# Tuning a nanobody against the phosphocarrier protein HPr

The nanobody covered a patch of HPr, from Eubacteriales, where two helices lie beside the edge of a β-sheet. Exposed leucines give this surface a hydrophobic centre, with serines, threonines and a histidine around them.

Target sequence: MVSQKVTIKNPTGLHLRPAGILCKKAMQYRSSIRFRFRNTTANAKSVLSVLGACVKAGDEIEFFCEGSDEKEALTDIVKLVEDGLGE

Starting nanobody: QLQLVESGGGLVQAGGSLRLSCTASGSSKIMGWFRQGPGKEREFVAVIRRSSGDTYYVDSVKGRFTISRDNAKNTLYLQMNSLKSEDTAVYYCAALVLRGGVFYEYWGKGTRVTVSS

Co-folded model of the target and the binder:
């Protein structure tokens, strides 16, 4: 299992479109991909779970990837978030 | 295990209205509607939070669809007005349950909506 903290910098946070972009990227990997925000853990492969976490611009979250491609998954997810989730 | 049962689907002419219902066997943190049209991937339609009543809609249905809930009956509604042929899909109810700090997602079997031109 690998993990990394990242700050959400795009203006709408994990709103509908950014959440969809994150979920679509996460679905490309065999590893489980979750993130922790405050006292909850969300499944990055589920748009409903991502929206349910209520992450906004400026919030810090921690991704956890576990599986055969966990390092590649974490690298791609972190880069996608740092690039602004399409915003 | 949370069970979700959708109802209210049917055949309707363009410009018409339908109201979908989804009865849940228990409470959940967030509920929503998704749909899958012919030859398309399942797409998000609308979501509502139990605690705040906050709602979010996909742009293509904004102003035409209204999501609402009855927490006492654990029932989710989708009022669909000004229906268009592109709204033709199987509509799925989904719910998010928080348990032990982890979100769990449950799905209904769907109800078919056909909008004729």
């Amino acid at each position: 299992m690998v993990s990394q903290k990242v700050t959400i910098k795009n203006p709408t946070g994990l709103h509908l479109r950014p959440a969809g972009i994150l979920c679509k990227k996460a679905m490309q990997y065999r590893s489980s991909i979750r993130f922790r925000f405050r006292n909850t853990t969300a499944n990055a492969k589920s748009v409903l779970s991502v929206l349910g976490a209520c992450v906004k611009a400026g919030d810090e979250i921690e991704f956890f990837c576990e599986g055969s491609d966990e390092k590649e998954a974490l690298t791609d997810i972190v880069k996608l978030v740092e690039d602004g989730l399409g915003e | 295990q949370l069970q979700l049962v959708e109802s209210g689907g049917g055949l309707v002419q363009a410009g018409g209205s339908l109201r979908l219902s989804c009865t849940a066997s228990g409470s959940s943190k967030i509920m929503g509607w998704f749909r899958q049209g012919p030859g398309k991937e399942r797409e998000f339609v609308a979501v509502i939070r139990r605690s705040s009543g906050d709602t979010y809609y996909v742009d293509s249905v904004k102003g035409r669809f209204t999501i609402s809930r009855d927490n006492a009956k654990n029932t989710l509604y989708l009022q669909m007005n000004s229906l268009k042929s592109e709204d033709t899909a199987v509509y799925y109810c989904a719910a998010l349950v928080l348990r032990g700090g982890v979100f769990y997602e449950y799905w209904g079997k769907g109800t078919r909506v056909t909008v004729s031109s």

Residues are numbered sequentially along each chain, not by an antibody scheme. All structures were computed, and each outcome reflects a predicted interface score, not a measured affinity.

In the starting model, binder I30, F34, L96 and E105 surrounded target L48, and E105 also hydrogen-bonded to target S46. Binder F103 lay between the target's T40–A42 strand and the helix end at G52 and A53, while binder L98 and G101 met the same strand. Binder R49 reached the backbone of target L51, and binder F44 and Y56 rested against target L16 and H15, respectively. Each variant was made from the best design at that point, called the parent.

## 1. L96S

Binder L96S was inferior to the starting design by the score. The leucine had rested against target L48 and S49, and with serine the nanobody could not be placed reliably. A small polar side chain probably left too little hydrophobic surface to meet this helix.

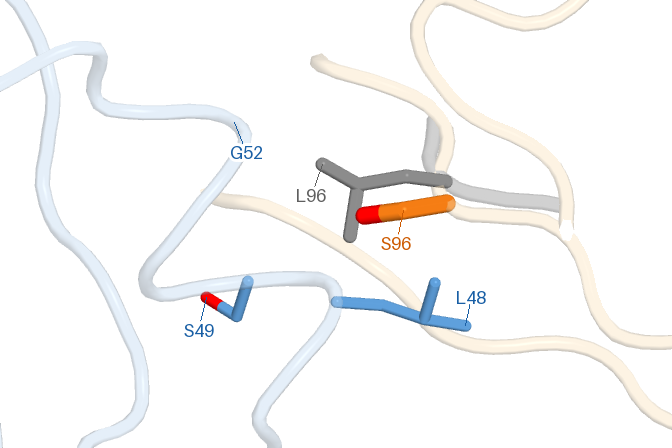
Binder L96S near target L48, S49 and G52, with the old side chain gray, the new one orange and target residues blue. Each close-up shows one of several predicted models, with close polar atoms joined by dashes; only those that persist from model to model count as bonds in the text.

## 2. G101D

By the score, G101D was also inferior. Binder G101 had made a main-chain hydrogen bond with the backbone of target T41, and the variant had no dependable binding pose. Glycine allows conformations and close approaches that aspartate does not, so the mutation may have disturbed that pairing.

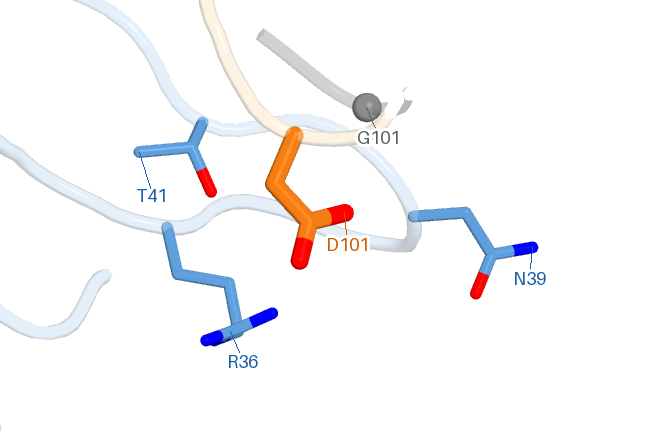
Binder G101D, overlaid on the parent's pose, with target R36, N39 and T41.

## 3. I30L

I30L was superior by the score and became the parent. Isoleucine had contacted target L48, whereas leucine reached both L48 and L51. Moving the branch one carbon outward apparently gave a better fit to the helix with little change in hydrophobicity.

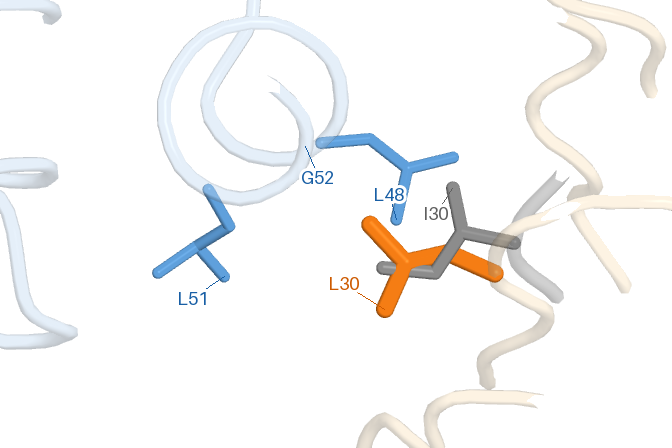
Binder I30L beside target L48, L51 and G52.

## 4. L30I and F103E

Combining the reversion L30I with F103E gave a variant inferior by the score. Binder I30 now touched target G52 as well as L48 and L51. Glutamate at 103 hydrogen-bonded to target S49 but gave up the ring's packing against T40, A42, G52 and A53. Binder L98 and G101 also lost their hold on the target strand. That loss is a plausible cause, although the reversion may have contributed.

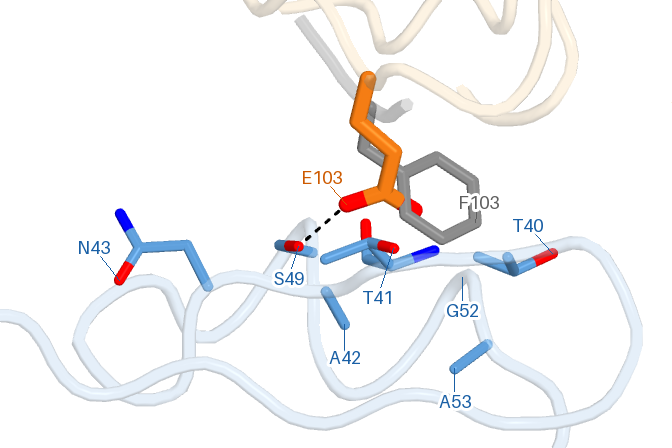
Binder F103E among target T40–N43, S49, G52 and A53.

## 5. V102E

V102E left the score about level, and the parent was retained. Valine and glutamate alike only grazed target T41, which suggests that this binder position was exposed enough to accept a charge.

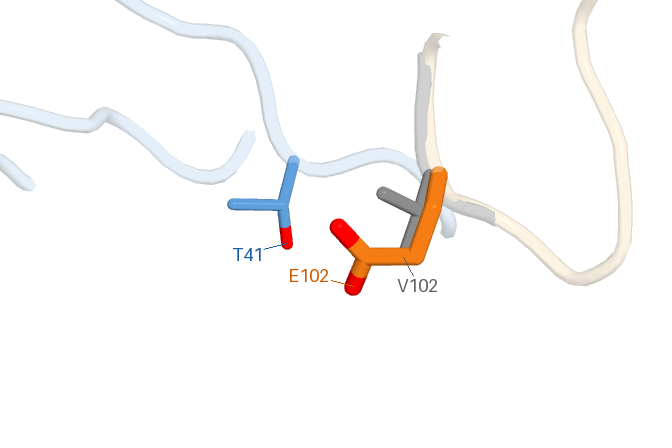
Binder V102E next to target T41.

## 6. L98E and F103M

Together, L98E and F103M were comparable to the parent by the score and were not kept. Binder E98 replaced packing against target T40 with a hydrogen bond to it. Binder M103 preserved the phenylalanine's contacts and added target S49, while binder K29 gained a hydrogen bond to the backbone of target G52. Flexible, nonpolar methionine seemed a reasonable substitute for the ring, though opposing effects of the two mutations could have cancelled.

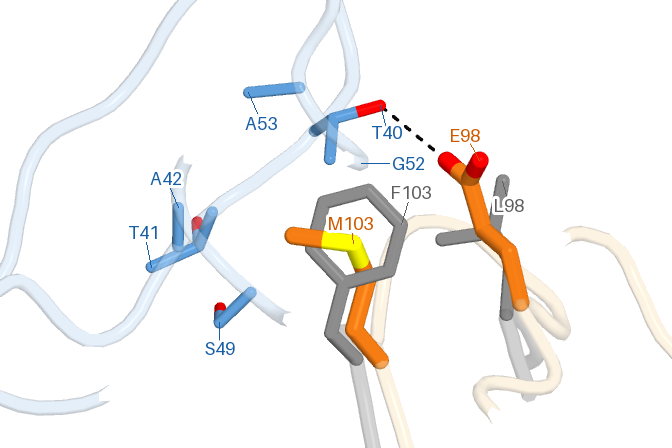
Binder L98E and F103M with target T40–A42, S49, G52 and A53.

## 7. R49S and E105K

The variant carrying R49S and E105K was far inferior by the score. In the parent, binder R49 had hydrogen-bonded to the backbone of target L51, and binder E105 to target S46. With both replaced, no reliable pose emerged. Serine lacks arginine's reach, and lysine cannot accept a hydrogen bond as glutamate does, so either mutation could have been responsible.

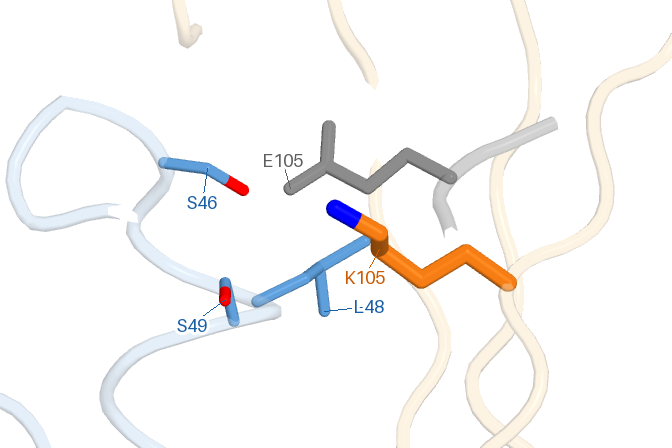
Binder E105K near target S46, L48 and S49.

## 8. L30I and Y104S

L30I paired with Y104S proved inferior by the score. Binder residue 30 kept its contact with target L51 but lost L48, and neither tyrosine nor serine at 104 engaged the target consistently. This agreed with the earlier preference for leucine at 30, although an indirect effect of Y104S on the loop could not be excluded.

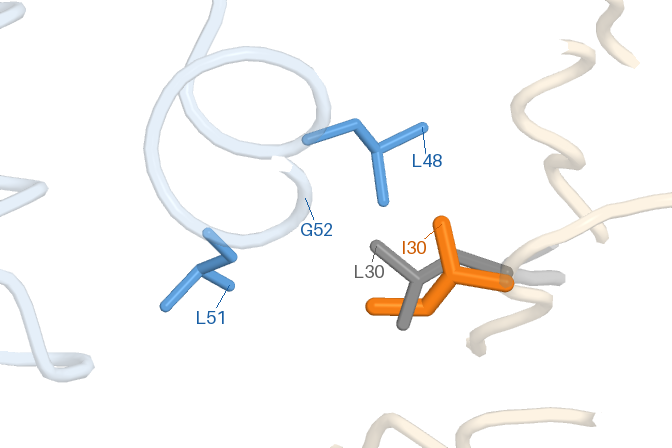
Binder L30I beside target L48, L51 and G52.

## 9. R49D

On its own, R49D was inferior to the parent by the score. The hydrogen bond to the backbone of target L51 disappeared, and aspartate only brushed target C54. A short, negatively charged side chain was probably ill suited to the end of a helix, where backbone carbonyl oxygens are exposed.

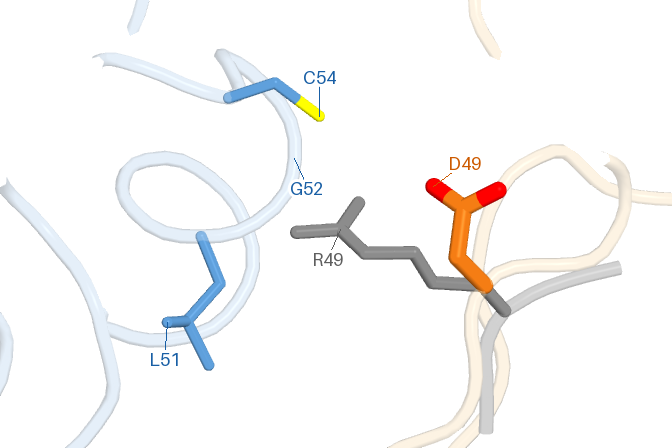
Binder R49D with target L51, G52 and C54.

## 10. R49F

At the same position, R49F was superior by the score, and it joined I30L in the parent. Phenylalanine gave up arginine's hydrogen bond to target L51 and packed against target C54. The hydrogen bond was therefore dispensable in the model, perhaps because a broad ring could cover this spot without the cost of partly burying a charge.

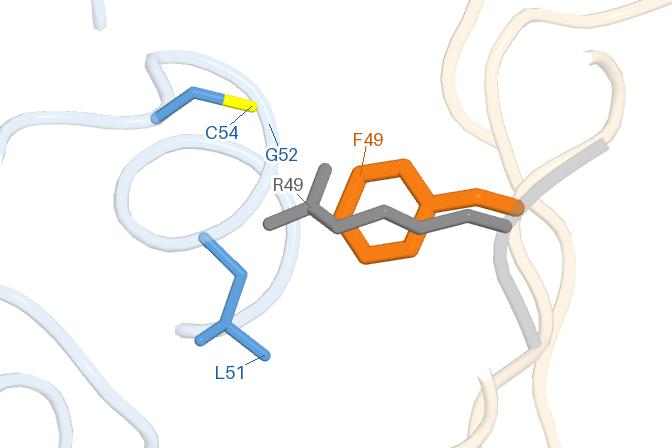
Binder R49F with target L51, G52 and C54.

## 11. F49L

F49L made the design far inferior by the score. Leucine lost the packing against target C54 and found no consistent partner, and a new contact between binder Y56 and target L16 did not compensate. Hydrophobicity alone seemed insufficient at 49, where the ring's reach and flat shape probably mattered.

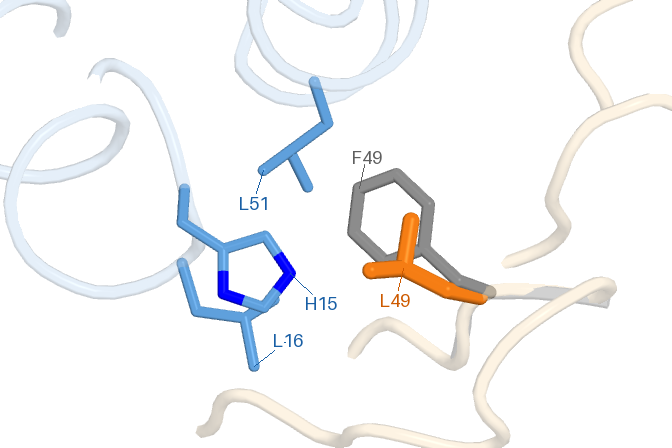
Binder F49L, with the parent overlaid on the variant's pose, and target H15, L16 and L51.

## 12. L98P and V102E

The pair L98P and V102E was superior by the score, and both mutations were carried forward. Proline lost the leucine's contact with target T40, while E102, like the valine, only skimmed target T41. The gains lay elsewhere. Binder K29 went from packing against target G52 to hydrogen-bonding with its backbone, binder Y56 gained a hydrogen bond to target H15, and binder F103 reached target S49.

Proline restricts the backbone and may have settled the loop in a more favorable shape. The neutral result for V102E in an earlier parent fits that reading, but L98P was never tested alone, so the gain belongs to the pair.

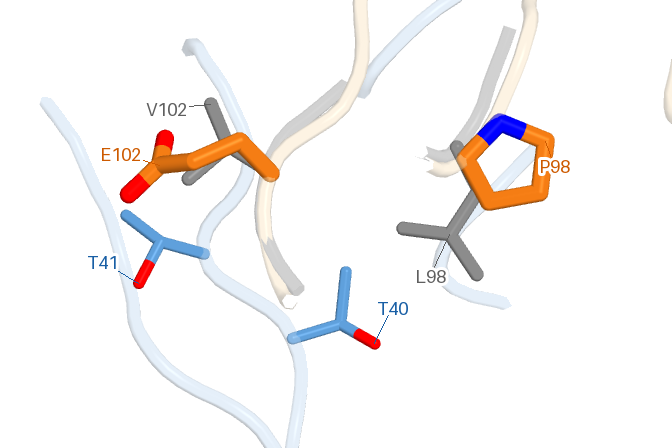
Binder L98P and V102E alongside target T40 and T41.

## 13. F49L

Repeated in the new parent, F49L was again far inferior by the score. Leucine made only a glancing contact with target C54, where the ring had packed, although binder L30 picked up target L51. Seeing this in two backgrounds strengthened the inference that leucine was too short or unsuitably shaped here.

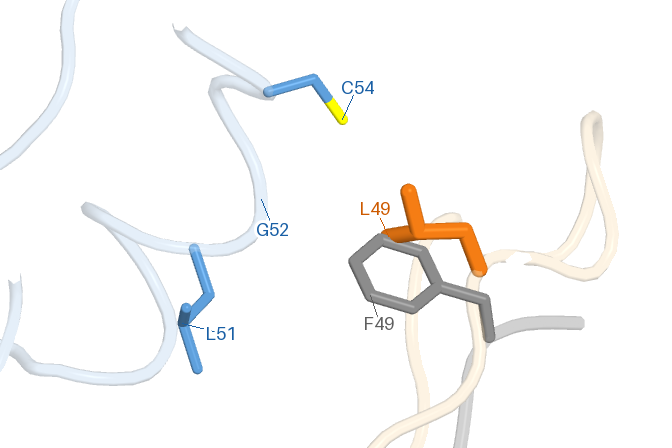
Binder F49L near target L51, G52 and C54.

## 14. F103S

With F103S, the nanobody was far inferior to its parent by the score. The ring had spanned target T40, A42, S49, G52 and A53, whereas serine scarcely reached target T40, T41 and S49. Binder E105 gained some packing against target L48. The small target residues under the ring leave room for a bulky side chain, and serine presumably left that space unfilled.

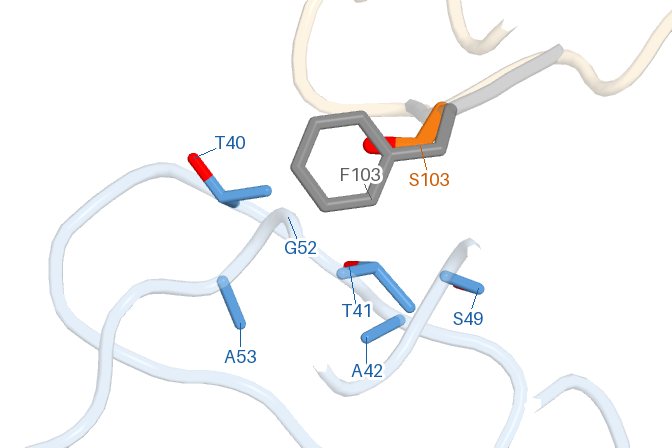
Binder F103S among target T40–A42, S49, G52 and A53.

## 15. F49D and E105F

By the score, F49D combined with E105F was far inferior. Binder F49 had lain against target C54 and binder E105 had hydrogen-bonded to target S46, but the variant's placement was too uncertain to assign contacts. Aspartate at 49 had already fared poorly alone, so the share due to E105F remained unknown.

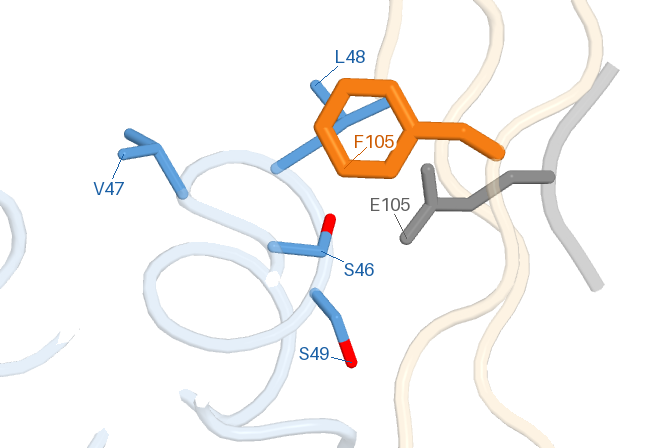
Binder E105F, overlaid on the parent's pose, with target S46, V47, L48 and S49.

## 16. E105I

The single mutation E105I was far inferior by the score. Isoleucine packed against target L48, and binder F34 gained a contact with target V47, but the hydrogen bond to target S46 was gone. S46 sits at the start of a helix, where a carboxylate is often favorable, and the extra nonpolar contact apparently could not replace that interaction.

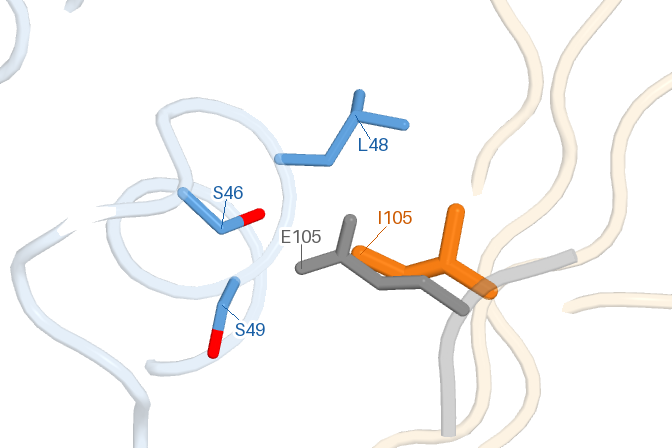
Binder E105I near target S46, L48 and S49.

## The final design and what HPr asks of a binder

The best design was variant 12, carrying I30L, R49F, L98P and V102E. It was far superior to the start by the score, and its interface was predicted with moderate confidence.

Final nanobody: QLQLVESGGGLVQAGGSLRLSCTASGSSKLMGWFRQGPGKEREFVAVIFRSSGDTYYVDSVKGRFTISRDNAKNTLYLQMNSLKSEDTAVYYCAALVPRGGEFYEYWGKGTRVTVSS

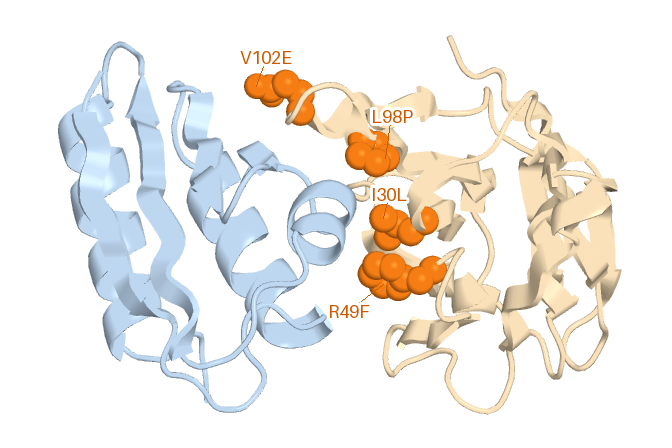
The final complex, with HPr pale blue, the nanobody pale orange and the side chains changed by I30L, R49F, L98P and V102E as orange spheres.

The predictions favored hydrophobic cover for target L48, supplied by binder L30, F34 and L96, with a large nonpolar side chain on either side of the helix end. At binder 49, phenylalanine against target C54 was the best residue tried. At binder 103, phenylalanine bridged strand and helix, and methionine was a possible alternative, seen only alongside L98E.

Around that core, the models favored glutamate at binder 105 for its hydrogen bond to target S46, and glycine at binder 101 for backbone pairing with target T41. Binder 98 and 102 were more permissive, and did best as proline and glutamate together despite little direct contact.

The changes to avoid, by these predictions, were serine at binder 96 or 103, aspartate at 49 or 101, leucine at 49, and trading the carboxylate at 105 for hydrophobic packing.